Q: The target is a DUF4258 domain-containing protein from Myxococcales: MKEPFDRNEAKKLVLKILNEGLTVFSRHAEEELAKDDLTTVDATNVLRAGKITEPAELERDTWRYRVHTERMVVVVSFVSESKLRIVTAWRKKK

The starting binder is: DEISLPNGRQIEPIIKAVREIVKNKGLPRDRKSYYSVIMDYLRANADKFGIDPKDEEQIKRYAKYALEILLQEEQ

Predicted complex (target, then binder):
Amino acid sequence: MKEPFDRNEAKKLVLKILNEGLTVFSRHAEEELAKDDLTTVDATNVLRAGKITEPAELERDTWRYRVHTERMVVVVSFVSESKLRIVTAWRKKK
Amino acid sequence: DEISLPNGRQIEPIIKAVREIVKNKGLPRDRKSYYSVIMDYLRANADKFGIDPKDEEQIKRYAKYALEILLQEEQ
């Protein structure tokens, strides 16, 4: 399959990679999580339970996908069909 | 540069092993005991997870991730 994936394809791939692939964070992404008092487990819980409801966004030749819950967003990119990068995450303001 | 997380297939045996060690040693089922056991287990078994045993930062990231999952499952 070629990017951009539709919302259902992207979500299935996220779940597959979380289970049997490689999920990575940059040190910058960890620092951004900490600013919102979030852990890497919080981020992967959002990826597991959340929904992709928006089109993929192309930035510097990589597609980015926003995974939403009511309270959080996690942004991911796919490095390959077996490797997922968490780019950033934040708490939604209300 | 990048810090990896254990995947679902990796996390299950970590959690199982740590619970068995804590039970067998009669340790409290709390954050400090679990973290200490997780760190020792990962240092001894780093190669099984594709981690350089000298990469303490990667080991700590795996341990913190596993600890939070373990504590959530205790609830």

A: Every structure and binding outcome here is computed, with nothing measured.

Q: The first mutant puts L5M and K23E into the starting binder, our template. Loop residue L5 bonds backbone to backbone with target T23 and rests against F25 and T40; binder K23 has no steady contact. Do they help or hurt?

A: They are predicted to hurt. M5 keeps the backbone bond and target F25 but trades T40 for T23 and T44, while binder E57 loses its salt bridge to target R27. Methionine may fit less well, though K23E could contribute.

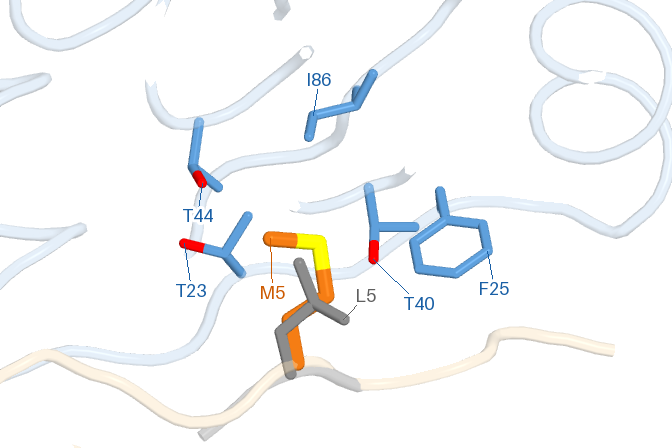
L5M near target T23, F25 and T40, with the old side chain gray, the new orange and the target blue. These views use one predicted model apiece and draw its polar contacts as dashes; the text counts only contacts that most of the models share.

Q: Next are L5F and, in helix 3, E57Y and E68R. E57 pairs with target R27, and E68 leans on V41. Is this a stronger or weaker candidate?

A: Weaker, the predictions suggest. F5 reaches target I86 but loses the T23 backbone bond, perhaps through bulk. Y57 gives up the salt bridge, and R68 adds target T39.

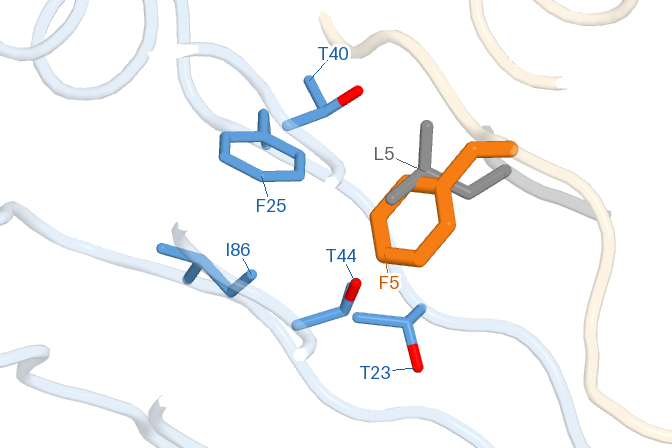
L5F beside target T23, F25, T44 and I86.

Q: Take L5F with R9N. In helix 1, R9 makes a backbone bond to target N19 and a salt bridge to E20. A weaker or stronger partner?

A: Much weaker, as modelled. F5 again lacks its backbone bond, and N9 keeps only the bond to target N19. Losing the charge pair probably compounds the damage.

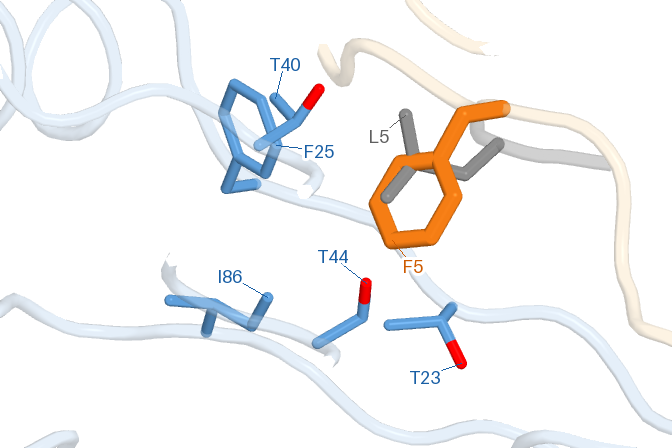
L5F among target T23, F25, T40 and I86.

Q: In helix 3, Q58 has no steady contact and Q72 grazes target V41 and N45. Should Q58L with Q72R bind worse than the template?

A: No, it is predicted to bind better and becomes the template. R72 hydrogen-bonds to target T39, lies against V41 and forms a salt bridge with D42, which plausibly outweighs losing binder E57's bridge. L58 stays off the target, though its share is unknown.

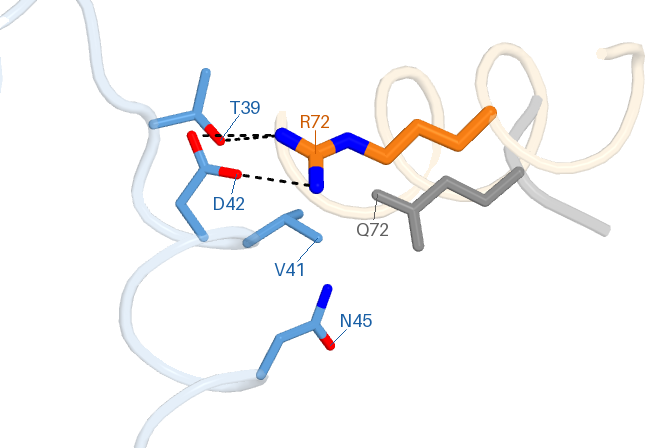
Q72R with target T39, V41, D42 and N45.

Q: Would you expect E2R with R72M to help engagement? Strand residue E2 touches target V24 and pairs with K83 and R85, while R72 pairs with D42.

A: No, it should hinder it badly: no reliable complex is predicted. Both residues lose their complementary charge, and R2 would probably repel target K83 and R85.

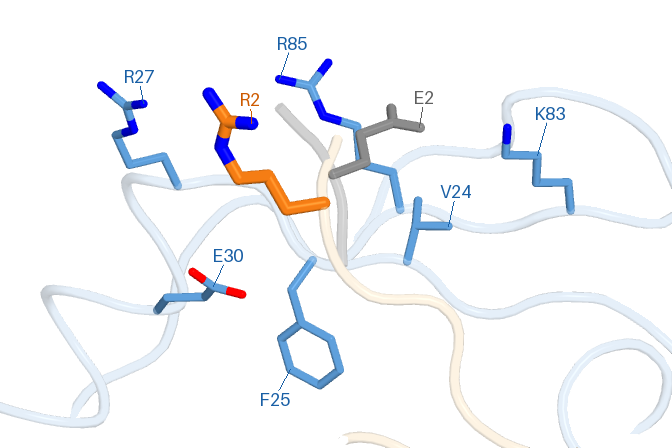
E2R near target V24, K83 and R85.

Q: Strand residue S4 brushes target L22, T23 and V24, and R9 holds N19 and E20. Do S4P and R9K help or hurt?

A: They help, by prediction, and both join the template. P4 touches just as lightly; K9 keeps arginine's bonds and also nestles against target N19. That contact, or proline stiffening the strand, may explain the gain.

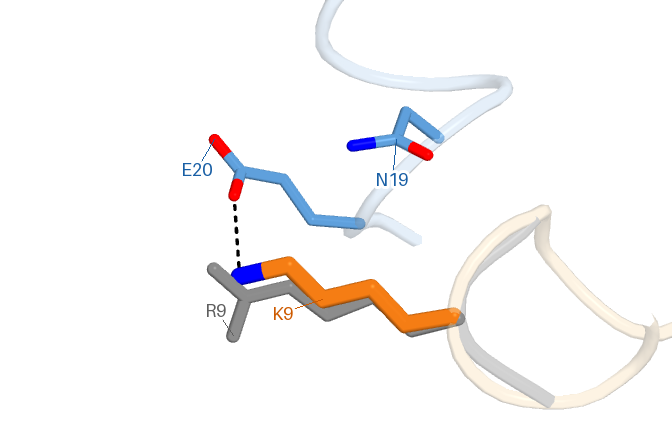
R9K beside target N19 and E20.

Q: Binder S33 and D40, in helix 2, have no steady target contact. Does S33G with D40N make a stronger or weaker candidate?

A: Neither; predicted binding seems equivalent, so the template stays. The new residues also sit off the interface.

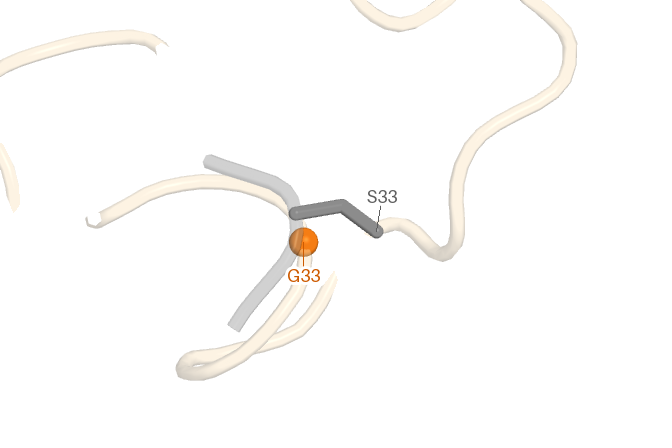
S33G, with no target residue close enough to draw.

Q: Now D1E, P4D and I69R. D1 pairs with target R27, P4 skims L22 to V24, and I69 in helix 3 rests on V41. A weaker or stronger partner?

A: Far weaker, it appears, with no convincing computed pose. Aspartate may suit the strand poorly, or arginine may crowd target V41, but the effects cannot be separated.

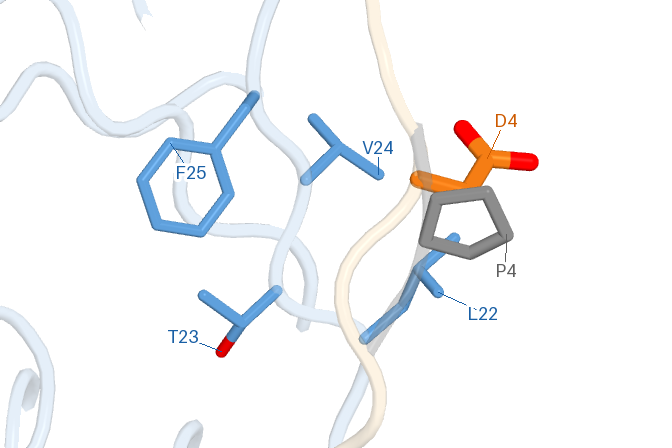
P4D laid onto the template's pose, by target L22, T23, V24 and F25.

Q: Should P4S, Y65F and R72Q bind worse than the template? P4 makes only light contact, R72 pairs with target D42, and Y65 in helix 3 covers T40, V41 and T44, hydrogen-bonding to the last.

A: Yes, worse is the prediction. F65 keeps the packing without the hydrogen bond, and Q72 bonds to target D42 and N45 without a salt bridge. That lost charge pair is a plausible cause, as is removing the proline.

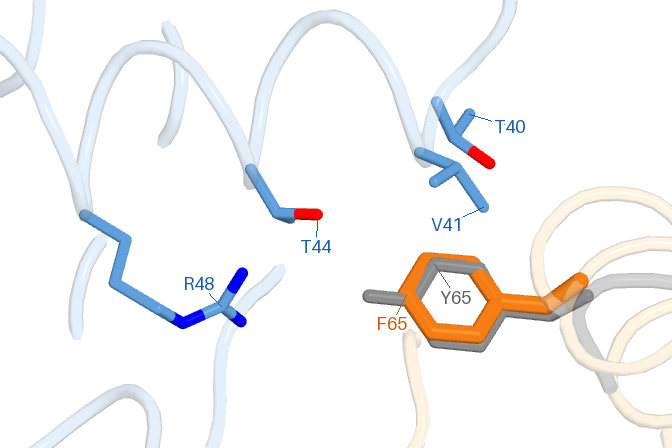
Y65F against target T40, V41 and T44.

Q: E68 and R72 both lie against target V41, with R72 also holding T39 and D42. Would E68R with R72H help engagement?

A: No, it is expected to hinder it greatly. R68 touches target T39 and V41, but H72 makes no steady contact. A positive charge at 68 apparently cannot replace the one at 72.

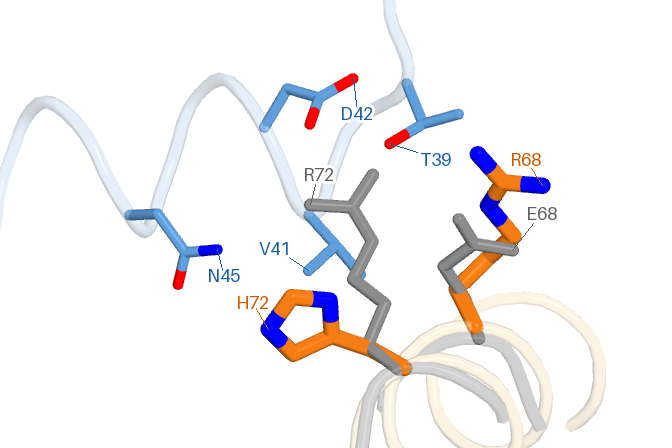
E68R and R72H near target T39, V41 and D42.

Q: I11 in helix 1 is off the interface, while Y65 covers target T40, V41 and T44. Do I11V and Y65H help or hurt?

A: Neither, in the predictions, so neither is kept. V11 makes no steady contact. H65 leaves target T44 but still covers T40 and V41 and hydrogen-bonds to T40, so another polar ring seems to serve.

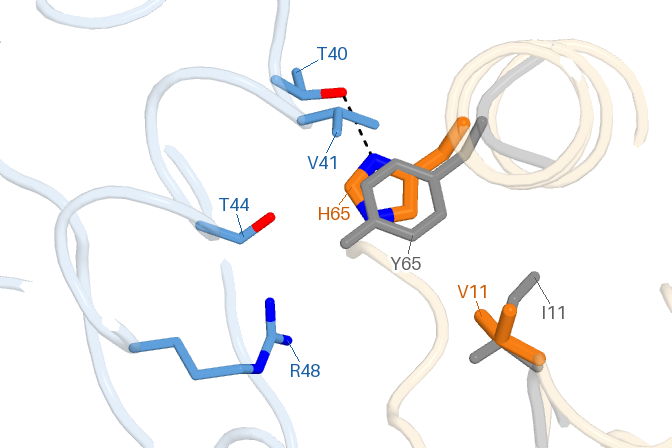
Y65H and I11V, with target T40, V41 and T44.

Q: Consider E2K, I3T and E68Y. E2 pairs with target K83 and R85; I3 bonds to F25's backbone and touches F25, R27 and E30; E68 meets V41. A stronger or weaker candidate?

A: Much weaker, it seems, as no dependable pose is predicted. Like arginine earlier, K2 would bring positive charge to a positive patch, though the other substitutions may also cost something.

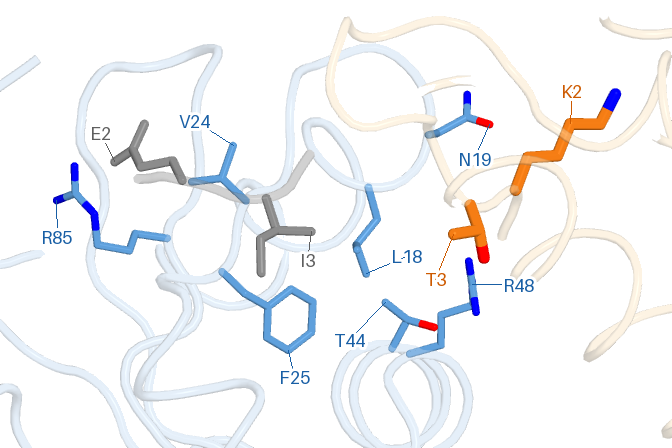
I3T and E2K laid onto the template's pose, with target V24, F25 and R85.

Q: L5 sits on target F25 and T40, and I69 on V41. Is L5V with I69Q a weaker or stronger partner?

A: Apparently neither, as computed, and the template stands. V5 keeps target F25 and the T23 backbone bond, while Q69 only grazes V41 and N45. A smaller hydrophobic residue seems acceptable at 5.

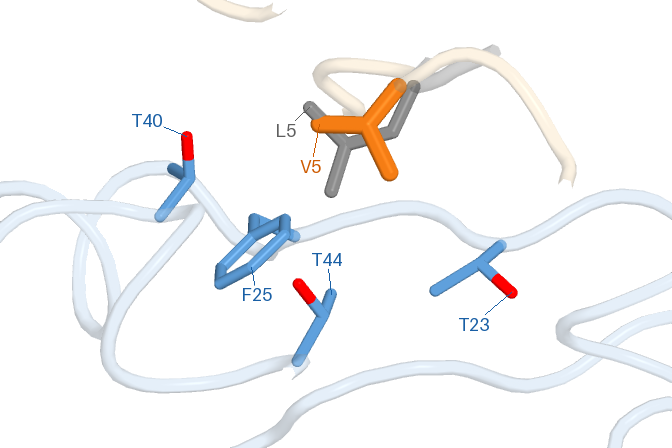
L5V beside target T23, F25 and T40.

Q: Should L5E, K9Q and R72I bind worse than the template? L5 packs against target F25, K9 pairs with E20, and R72 with D42.

A: Yes, far worse by prediction, with no trustworthy pose. Removing two salt bridges while placing a charge against target F25 is probably too much.

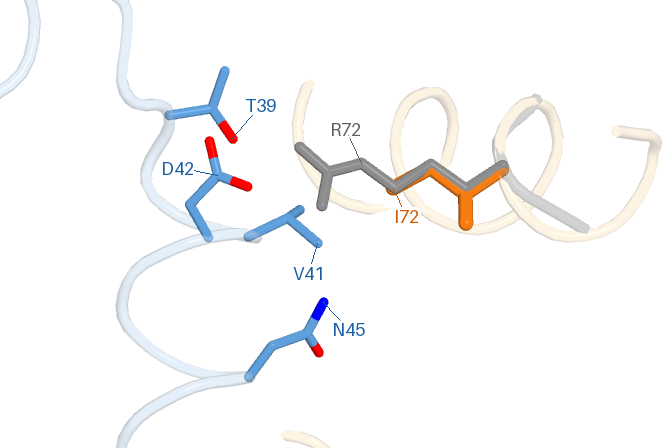
R72I laid onto the template's pose, near target T39, V41 and D42.

Q: I38 in helix 2 has no steady contact, and I69 touches target V41. Would I38V with I69V help engagement?

A: No, predicted engagement seems unaffected, and the template is unchanged. V38 stays off the target and V69 still reaches V41, so the lost methyl groups appear dispensable.

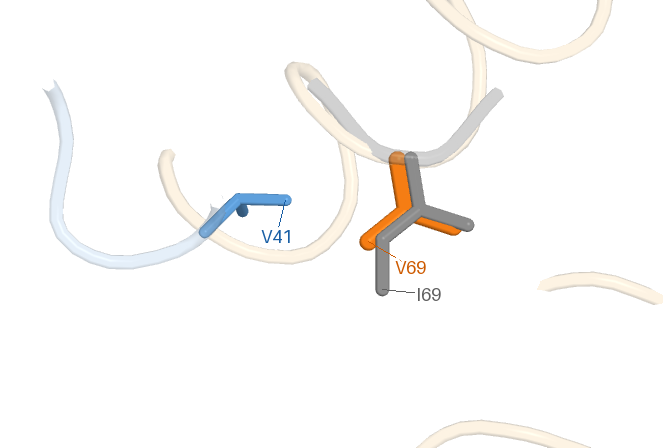
I69V next to target V41.

Q: I11, E12 and P13 in helix 1 all lack steady target contacts. Do I11V, E12D and P13I help or hurt?

A: They are predicted to help, and all are kept. The new residues make no steady contact either, but binder D1 gains a backbone bond to target R27. Replacing proline might steady the helix; the contacts do not establish a cause.

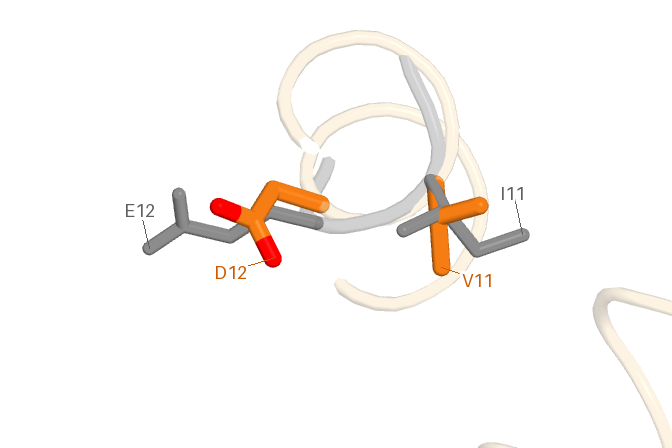
I11V and E12D, with no target residue close enough to draw.

Q: Which design is best overall?

A: That last mutant, carrying S4P, R9K, I11V, E12D, P13I, Q58L and Q72R. It has a confidently modelled interface and is predicted to bind far better than the start: DEIPLPNGKQVDIIIKAVREIVKNKGLPRDRKSYYSVIMDYLRANADKFGIDPKDEELIKRYAKYALEILLREEQ

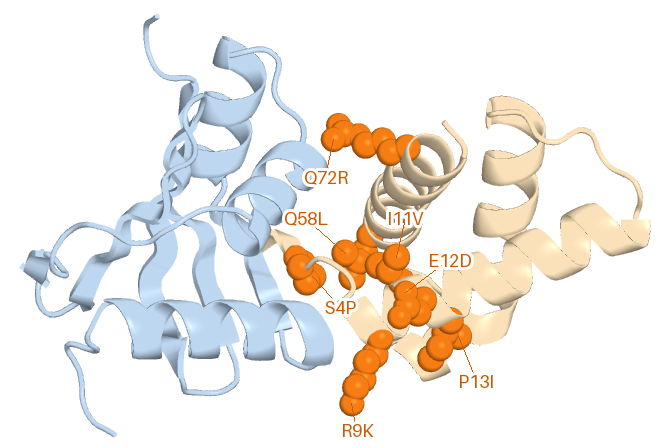
The final complex, target pale blue and binder pale orange, with side chains that differ from the start as orange spheres.

Q: What does this target want from a binder?

A: The predictions favor an opening stretch whose backbone bonds to target R27, F25, T23, N19 and L18, with leucine or valine at binder position 5 against F25. They favor complementary charges: glutamate at 2 for target K83 and R85, lysine or arginine at 9 for E20, and arginine at 72 for D42. Binder R61 also pairs with target E30, though it is never varied. Helix 3 covers target T40 and V41, best with tyrosine or histidine at 65, while 69 tolerates isoleucine, valine or glutamine.

They disfavor positive charge at 2, methionine, phenylalanine or glutamate at 5, arginine at 68, and losing the positive charge at 9 or 72. Every mutant combines substitutions, so each preference is an inference.